# Workshop Notes: A Nanobody Against a TonB C-Terminal Domain Protein

The target is a TonB C-terminal domain-containing protein from Spirosoma; the sequence shown may be one domain of it.

Target sequence, numbered sequentially: MNSTVFRLAIISLLCFANYLSNAQSSRDSILYESDRSAQFPGGIGGLYDFIKQSIHYPPSALAEKHKQKVGVQMTISENGAIRSIITPPNLRKDFDDEIHRLIASMPKWLPASKNNQLVESTVFFFVNFIPPK

Starting binder, a nanobody, also numbered sequentially rather than by an antibody scheme: DVQLVESGGGLVQPGGSLRLSCAASGDIPFILGMGWYRQAPGKQRELVATISNDGSIKYADSVKGRFTISRDNAKNTVYLQMNSLRPEDTAVYYCNAKIPVEFGTYKDYWGQGTLVTVSS

Predicted structure:
């Protein structure tokens, strides 16, 4: 085997191994959110605008004309998908159903990142139900 | 305006048991988690046990296997079952609740505390 050809083959294998290692390390390293929090597209302003434009006041609550502020906690996966939704345990079903519909209509979120690794994280925010005029 | 009210403290002999309760009331749109902390005379307040909204539980090493935290989410109530009590468990026990105030930001709310005394 020619020494030059052997050296080139070894260099190629090392480059390929480094590429795979870096890609795997970038995905397998669990780095916490100190670098970036999970974000809705357009940040907090985008989230607020989306909620305002997309939220429905439940028809079953119209006669009551009740303002309802609901806390929502969600898990955002490393791929930006919404994994779990936690709403208040005593939340009335019609408001809870609308929260789930609203969240199901969301685009993917930008995942959290820690030390250049995309990581699963939780976010929490409020949804305000304002009765129509 | 949030209030946390603890109950269940008292005097007990070593090896005994107590059950603490804490109910959160007031204008509470959501609770992220609840827990118990304690403060012995001359010491800093320390974590005893916490339970998060997703059901995750954390205990201080000194109470693992002896204390059990649980909750009733419908009542915004957290409990601490304290078994095999020791004199070093003597402290004022404080209930805590983490309640969101805006996106990504919460406040810690505290009860007034309930005294637990473990002595012969």
């Amino acid at each position: 085997m020619n020494s030059t050809v052997f050296r080139l083959a070894i260099i190629s294998l090392l480059c390929f191994a480094n590429y795979l290692s870096n890609a795997q390390s970038s995905r397998d390293s669990i780095l916490y959110e100190s670098d970036r929090s999970a974000q809705f597209p357009g940040g907090i302003g985008g989230l607020y605008d989306f909620i305002k434009q997309s939220i429905h006041y439940p028809p079953s609550a119209l006669a009551e004309k009740h303002k309802q502020k609901v806390g929502v906690q969600m898990t955002i996966s490393e791929n930006g998908a919404i994994r779990s939704i936690i709403t208040p345990p005593n939340l009335r079903k019609d408001f809870d159903d609308e929260i789930h519909r609203l969240i199901a209509s969301m685009p993917k979120w930008l995942p959290a990142s820690k030390n250049n690794q995309l990581v699963e994280s939780t976010v929490f925010f409020f949804v305000n139900f304002i009765p129509p005029k | 305006d949030v209030q946390l009210v603890e109950s269940g403290g008292g005097l007990v002999q070593p090896g005994g048991s107590l059950r603490l309760s804490c109910a959160a009331s007031g204008d509470i749109p959501f609770i992220l988690g609840m827990g118990w902390y304690r403060q012995a005379p001359g010491k800093q307040r320390e974590l005893v046990a916490t339970i998060s909204n997703d059901g995750s539980i954390k205990y201080a090493d000194s109470v693992k296997g002896r204390f059990t935290i649980s909750r009733d989410n419908a009542k915004n109530t957290v409990y601490l079952q304290m078994n095999s009590l020791r004199p070093e468990d003597t402290a004022v026990y404080y209930c805590n609740a983490k309640i969101p105030v805006e996106f990504g930001t919460y406040k810690d709310y505290w009860g007034q505390g309930t005294l637990v005394t473990v002595s012969s």

In this document, structures and binding effects alike are computational inferences, not observations.

## The first and third loops

Step 1 takes the starting design as the reference and makes two substitutions in the binder's first loop (CDR1): phenylalanine 30 to tryptophan and leucine 32 to isoleucine. In the reference, Phe30 lies against the target's Gly71, Val72, Gln73, Ile86, Thr87 and Pro88, while Leu32 touches the target's Phe124. Does a larger ring beside a reshaped aliphatic side chain suit this surface?

Prediction: the double variant is a far poorer predicted binder, and the reference stands. The model finds no reliable placement for either new side chain, so there are no contacts to compare. The bulk of tryptophan may be hard to fit here, but the two changes came together and neither can be blamed alone.

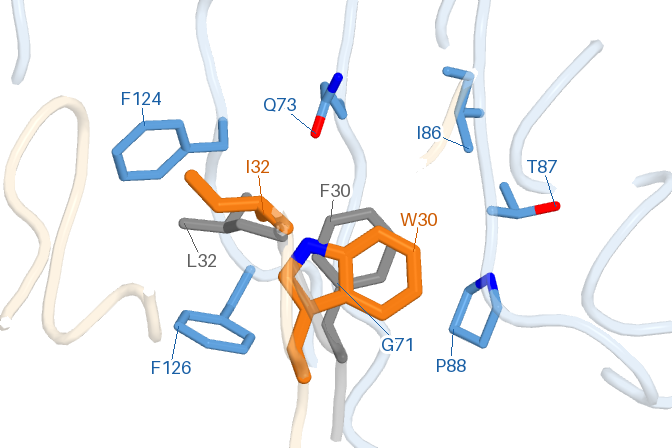
Close-up of phenylalanine 30 to tryptophan and leucine 32 to isoleucine, with the old side chains in gray, the new ones in orange and the target's Gly71, Gln73, Ile86, Thr87, Pro88, Phe124 and Phe126 in blue. These views use one predicted model apiece and draw its polar contacts as dashes; a bond that most other predictions lack is treated as absent in the text.

Step 2 moves to the third loop (CDR3), with proline 100 to aspartate. Pro100 rests on two target aromatics, Phe124 and Phe126. What happens when a negative charge takes its place?

Prediction: the variant strongly underperforms the reference in silico and is not kept. No trustworthy pose emerges for Asp100. A likely reason is that a charged group is a poor companion for two phenylalanine rings.

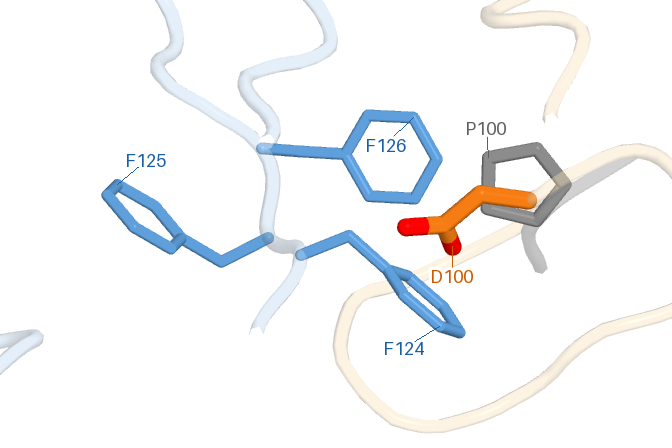
Close-up of proline 100 to aspartate, laid onto the earlier design's pose, with the target's Phe124, Phe125 and Phe126.

## The second loop

Step 3 is a single substitution in the second loop (CDR2): aspartate 54 to threonine. In the reference, Asp54 makes only slight contact with the target's Ile86. Is an uncharged side chain with a methyl group a better neighbor for that isoleucine?

Prediction: the threonine variant is a poorer predicted binder, by a plain margin, and the reference stays. Thr54 does settle more fully against Ile86, yet elsewhere the binder's Phe30 loses its contact with the target's Val72. That loss may contribute, but the contacts do not fully explain the result.

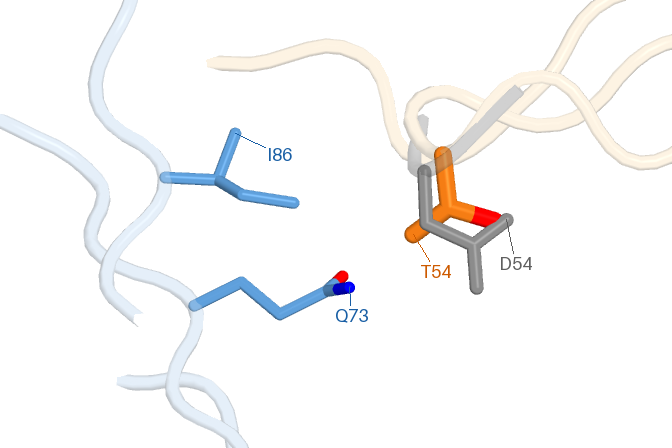
Close-up of aspartate 54 to threonine, with the target's Gln73 and Ile86.

Step 4 turns to the residue next door, with asparagine 53 to aspartate. Asn53 hydrogen-bonds to the target's Gln73 and also lies against Ile86. The two side chains are nearly the same size, so does the added charge matter?

Prediction: it appears to matter a great deal. The aspartate variant is a far poorer predicted binder, its position at the interface cannot be placed with confidence, and the reference is unchanged. Since size barely differs, the new negative charge beside greasy Ile86 is the likeliest culprit.

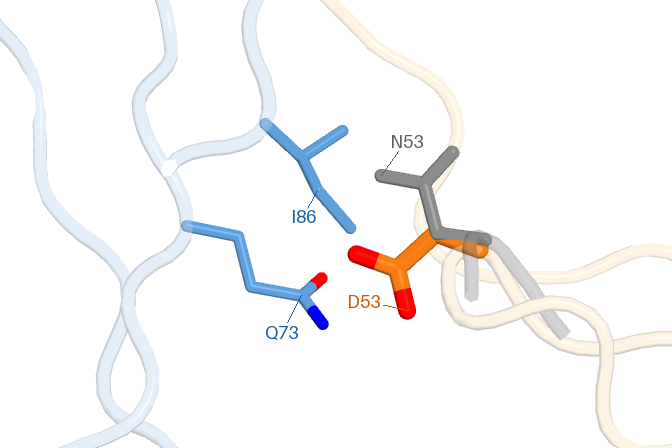
Close-up of asparagine 53 to aspartate, laid onto the earlier design's pose, with the target's Gln73 and Ile86.

## The third loop and its neighbors

Step 5 pairs two substitutions: leucine 32 to methionine in the first loop and phenylalanine 103 to isoleucine in the third. Leu32 touches the target's Phe124. Phe103 reaches a greasy patch made by the target's Ile44, Leu47, Trp109 and Phe125. Can other hydrophobic side chains do the same two jobs?

Prediction: not in this combination, which underperforms the reference by a wide margin in silico and is set aside. Neither new residue receives a dependable pose. Isoleucine lacks the aromatic ring that Phe103 offers to the patch, which may be costly, though the methionine could share the blame.

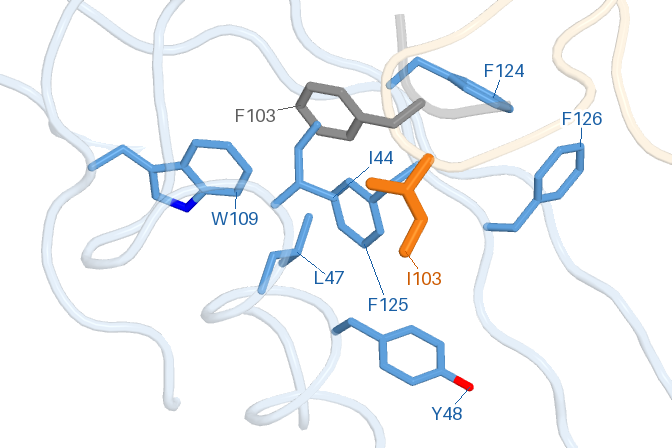
Close-up of phenylalanine 103 to isoleucine, with the target's Ile44, Leu47, Tyr48, Trp109, Phe124, Phe125 and Phe126.

Step 6 changes the next position along, glycine 104 to asparagine. Gly104 has no side chain, and its part in the interface is a backbone-to-backbone hydrogen bond with the target's Phe124. Is there something useful for a polar side chain to do here?

Prediction: the asparagine variant is a far better predicted binder and becomes the new reference. Asn104 keeps the backbone pairing, while its side chain adds a hydrogen bond to the backbone of Phe124 and lies against the target's Val123. The extra polar contact probably accounts for much of the gain.

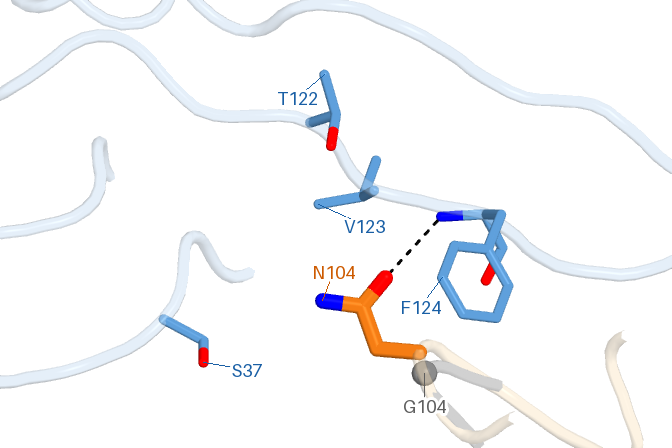
Close-up of glycine 104 to asparagine, with the target's Ser37, Thr122, Val123 and Phe124.

Step 7 keeps Asn104 and tries threonine 105 to valine. Thr105 only grazes the target's Phe124. Does trading a hydroxyl for a methyl group at this spot change anything?

Prediction: the variant performs on a par with the reference in silico, so the reference is retained. Val105 grazes Phe124 just as threonine did, and with so little contact the side chain's polarity probably counts for little.

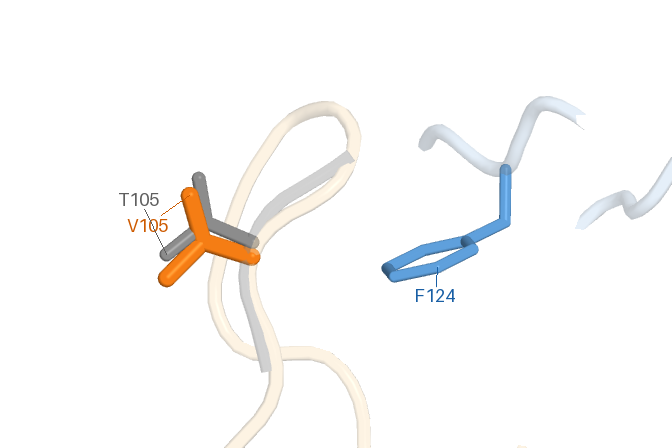
Close-up of threonine 105 to valine, with the target's Phe124.

Step 8 tests valine 101 to proline. Val101 makes only a light contact with the target's Phe126. Can proline stand in at such a lightly used position?

Prediction: the proline variant is a much poorer predicted binder, and the reference holds. Pro101 itself loses nothing, lightly touching Lys69 as well as Phe126, and the binder's Phe30 picks up Phe124. However, Phe103 loses the target's Trp109 and Tyr106 loses Phe124. Proline stiffens a backbone, so it may disturb the loop that positions these neighbors.

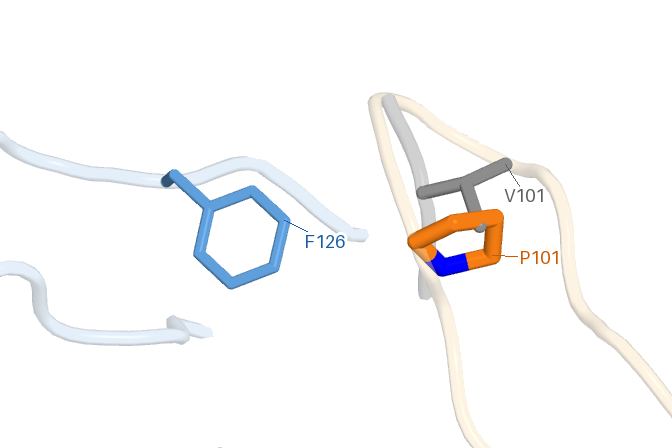
Close-up of valine 101 to proline, with the target's Phe126.

## The first loop, alone and with partners

Step 9 returns to the first loop with phenylalanine 30 to leucine. Phe30 spreads over the target's Gly71, Val72, Gln73, Ile86, Thr87 and Pro88. Does a smaller, non-aromatic side chain still serve?

Prediction: it outperforms the reference in silico by a plain margin, and the leucine is carried forward. Leu30 gives up Gln73 and Ile86 but keeps the other four contacts, while the neighboring Pro29 gains a backbone-to-backbone hydrogen bond with the target's Gly71. The smaller side chain may let the loop sit closer to that strand.

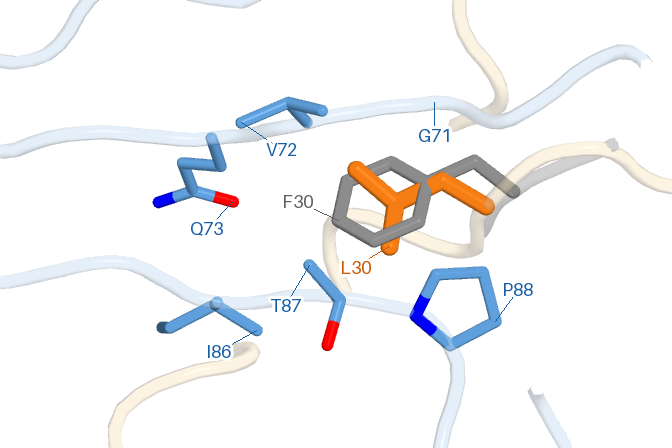
Close-up of phenylalanine 30 to leucine, with the target's Gly71, Val72, Gln73, Ile86, Thr87 and Pro88.

Step 10 repeats threonine 105 to valine, now alongside Leu30 and Asn104. Thr105 still has only a glancing contact with the target's Phe124. Does the new background alter the answer?

Prediction: the variant and the reference are again about equal as predicted binders, and the reference is unchanged. Val105 has the same glancing contact with Phe124, in keeping with a position where polarity matters little.

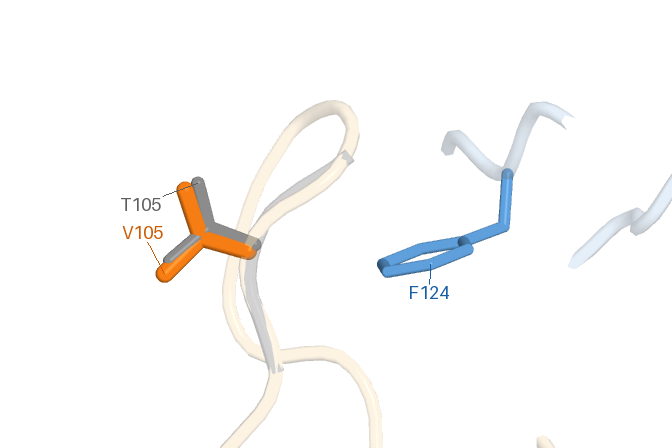
Close-up of threonine 105 to valine in the reference carrying Leu30 and Asn104, with the target's Phe124.

Step 11 makes a single substitution, leucine 32 to phenylalanine. Leu32 lies against the target's Phe124. Would a ring be a better match for that ring?

Prediction: the phenylalanine variant is a far poorer predicted binder and is dropped. Phe32 still meets Phe124 and adds Gln73, but the binder's Leu30 loses Val72. The larger side chain may crowd its neighbor, although one lost contact is a thin explanation for so large a drop.

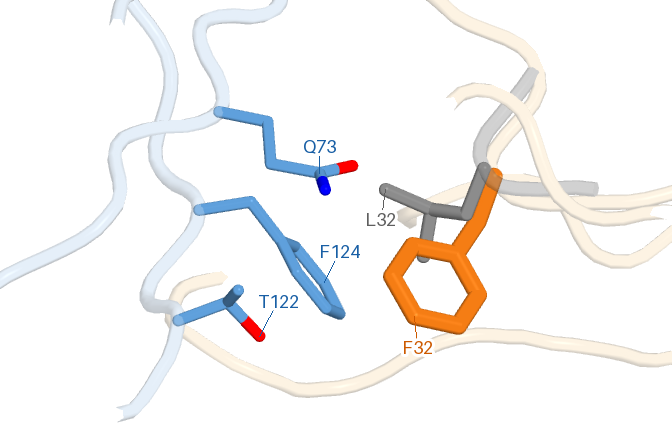
Close-up of leucine 32 to phenylalanine, with the target's Gln73, Thr122 and Phe124.

Step 12 combines proline 29 to phenylalanine with threonine 105 to valine. Pro29 pairs backbone to backbone with the target's Gly71 and rests on Phe126; Thr105 grazes Phe124. What does the pair do together?

Prediction: the pair is a better predicted binder, by a plain margin, and both substitutions enter the reference. Phe29 keeps the Gly71 pairing but now lies against the target's Pro88, Asn90 and Leu91, while Val105 still grazes Phe124. The whole pose shifts: Leu30 trades Gly71, Val72 and Pro88 for Lys69 and Phe126, and Leu32 gains Gly71. Because valine 105 alone changes nothing on this same background, the gain points to Phe29, whose large ring can cover more surface than proline.

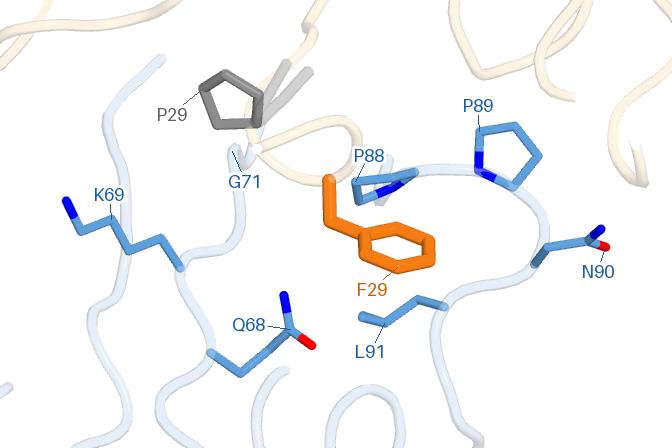
Close-up of proline 29 to phenylalanine, with the target's Gln68, Lys69, Gly71, Pro88, Pro89, Asn90 and Leu91.

Step 13 makes two substitutions: leucine 32 to glycine and proline 100 to valine. In the reference, Leu32 touches the target's Gly71 and Phe124, and Pro100 rests on Phe124, Phe125 and Phe126. How much do these two side chains contribute?

Prediction: the double variant falls far below the reference in silico, and the reference stays. Gly32 has no lasting contact with the target, and Val100 keeps Phe124 and Phe126 but not Phe125. The pose shifts again: Phe29 leaves Pro88, Asn90 and Leu91 for Phe126, and Asn53 gains a hydrogen bond to Gln73. Losing the leucine side chain is a plausible cause, but the effects of the two changes cannot be separated.

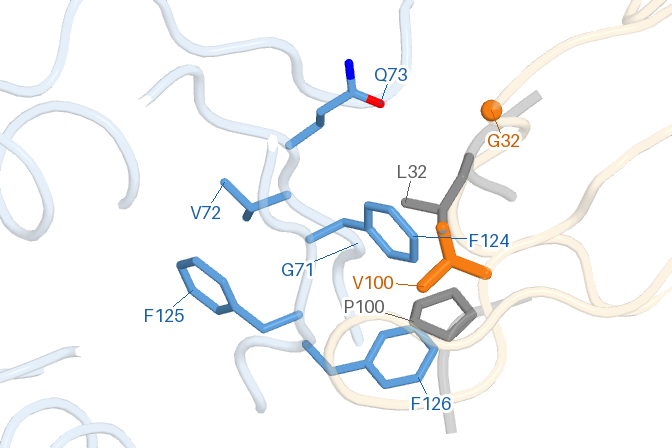
Close-up of proline 100 to valine and leucine 32 to glycine, with the target's Gly71, Val72, Gln73, Phe124, Phe125 and Phe126.

## The third loop's far end

Step 14 pairs phenylalanine 103 to valine with asparagine 104 to glutamate. Phe103 fills the patch formed by the target's Ile44, Leu47, Trp109, Val123 and Phe125. Asn104 touches Val123 and holds Phe124 through both backbone and side-chain hydrogen bonds. Can a smaller hydrophobe and a longer, charged side chain take over?

Prediction: this variant is a far poorer predicted binder, and the reference remains. Neither residue can be placed reliably. Valine has no ring to fill the patch and glutamate brings a charge, so either change, or both, could be responsible.

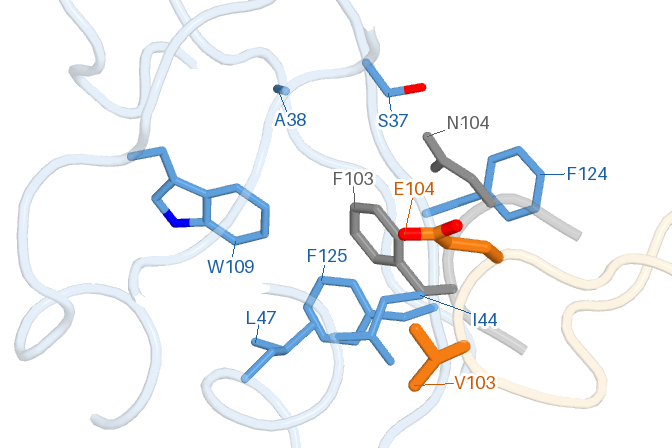
Close-up of phenylalanine 103 to valine and asparagine 104 to glutamate, laid onto the earlier design's pose, with the target's Ser37, Ala38, Ile44, Leu47, Trp109, Phe124 and Phe125.

Step 15 tries tyrosine 106 to phenylalanine. Tyr106 lies against the target's Phe124. Is its hydroxyl group needed?

Prediction: the variant is neither a better nor a poorer predicted binder to any clear degree, and the reference is kept. Phe106 holds the same contact with Phe124, which suggests the hydroxyl adds little.

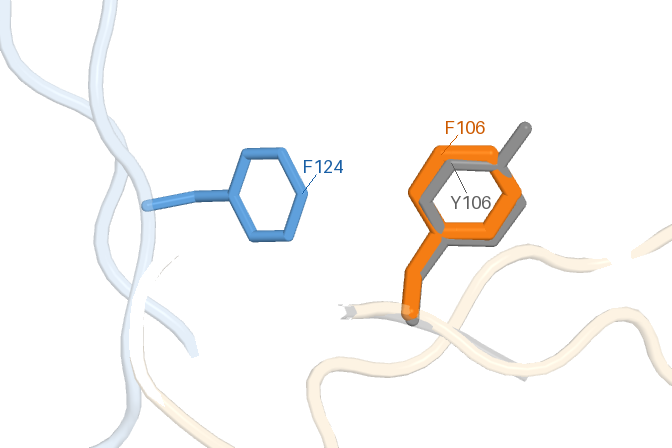
Close-up of tyrosine 106 to phenylalanine, with the target's Phe124.

Step 16 asks more of the same position with tyrosine 106 to arginine. The starting contact is again the target's Phe124. Does the site need a ring at all?

Prediction: arginine also roughly equals the reference in silico, and the reference does not change. Arg106 still lies against Phe124, perhaps because its long side chain can cover the ring without being aromatic.

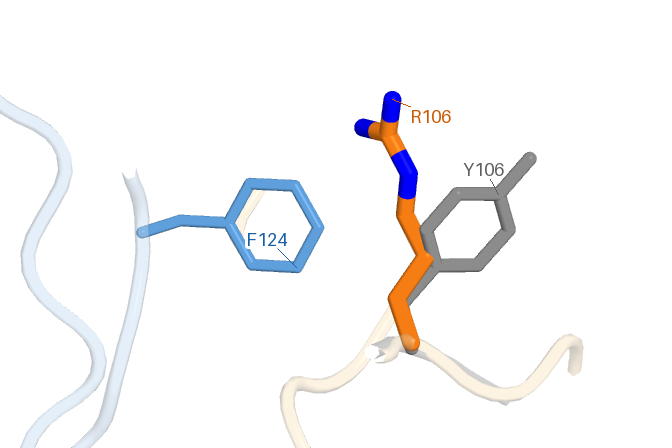
Close-up of tyrosine 106 to arginine, with the target's Phe124.

The overall best design is therefore the reference set at step 12, carrying Phe29, Leu30, Asn104 and Val105. It is a far better predicted binder than the starting design.

Final binder sequence: DVQLVESGGGLVQPGGSLRLSCAASGDIFLILGMGWYRQAPGKQRELVATISNDGSIKYADSVKGRFTISRDNAKNTVYLQMNSLRPEDTAVYYCNAKIPVEFNVYKDYWGQGTLVTVSS

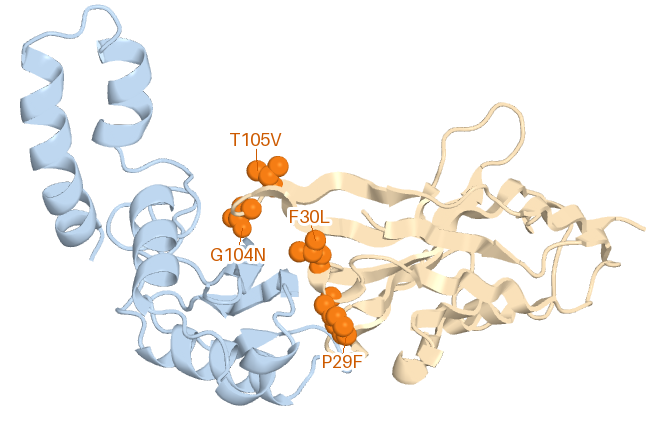
The whole final complex, with the target in pale blue, the binder in pale orange and the side chains that differ from the start as orange spheres.

## What this target wants from a binder

The predictions favor a mostly greasy binding surface, held in register by a few well-placed hydrogen bonds. The target's strand around Phe124, Phe125 and Phe126 is the center of it. Binder position 100 suits an uncharged side chain: proline works, aspartate is strongly disfavored, and valine remains unresolved because it was tried only together with glycine 32. Position 103 appears to want the phenylalanine that fills the patch around Ile44, Leu47 and Trp109. Isoleucine and valine both accompany large losses there, though each came with a second change.

Position 104 offers the clearest gain. Asparagine far outperforms glycine, in keeping with its added hydrogen bond to the backbone of Phe124. Glutamate is a doubtful replacement, tested only beside a change at 103.

In the first loop, position 32 favors leucine. Phenylalanine alone is much poorer, and isoleucine, methionine and glycine each appear in failing pairs. Position 30 prefers leucine to phenylalanine, and the still larger tryptophan fares badly in a pair. Position 29 gains from a large aromatic that reaches Pro88, Asn90 and Leu91.

In the second loop, the predictions favor keeping Asn53 and Asp54. A charge at 53 is costly, while removing the charge at 54 is also unhelpful, so no single rule about charge covers both. In the final model these residues lie against Pro89 and Ile86, respectively, and the framework residue Asn73 adds a backbone hydrogen bond to the target's Asn90.

Positions 105 and 106 are forgiving. Threonine and valine are equivalent at 105, as are tyrosine, phenylalanine and arginine at 106, which leaves both open to changes made for other reasons. Light contact is not always a sign of freedom, however: Val101 hardly meets the target, yet proline there is strongly disfavored.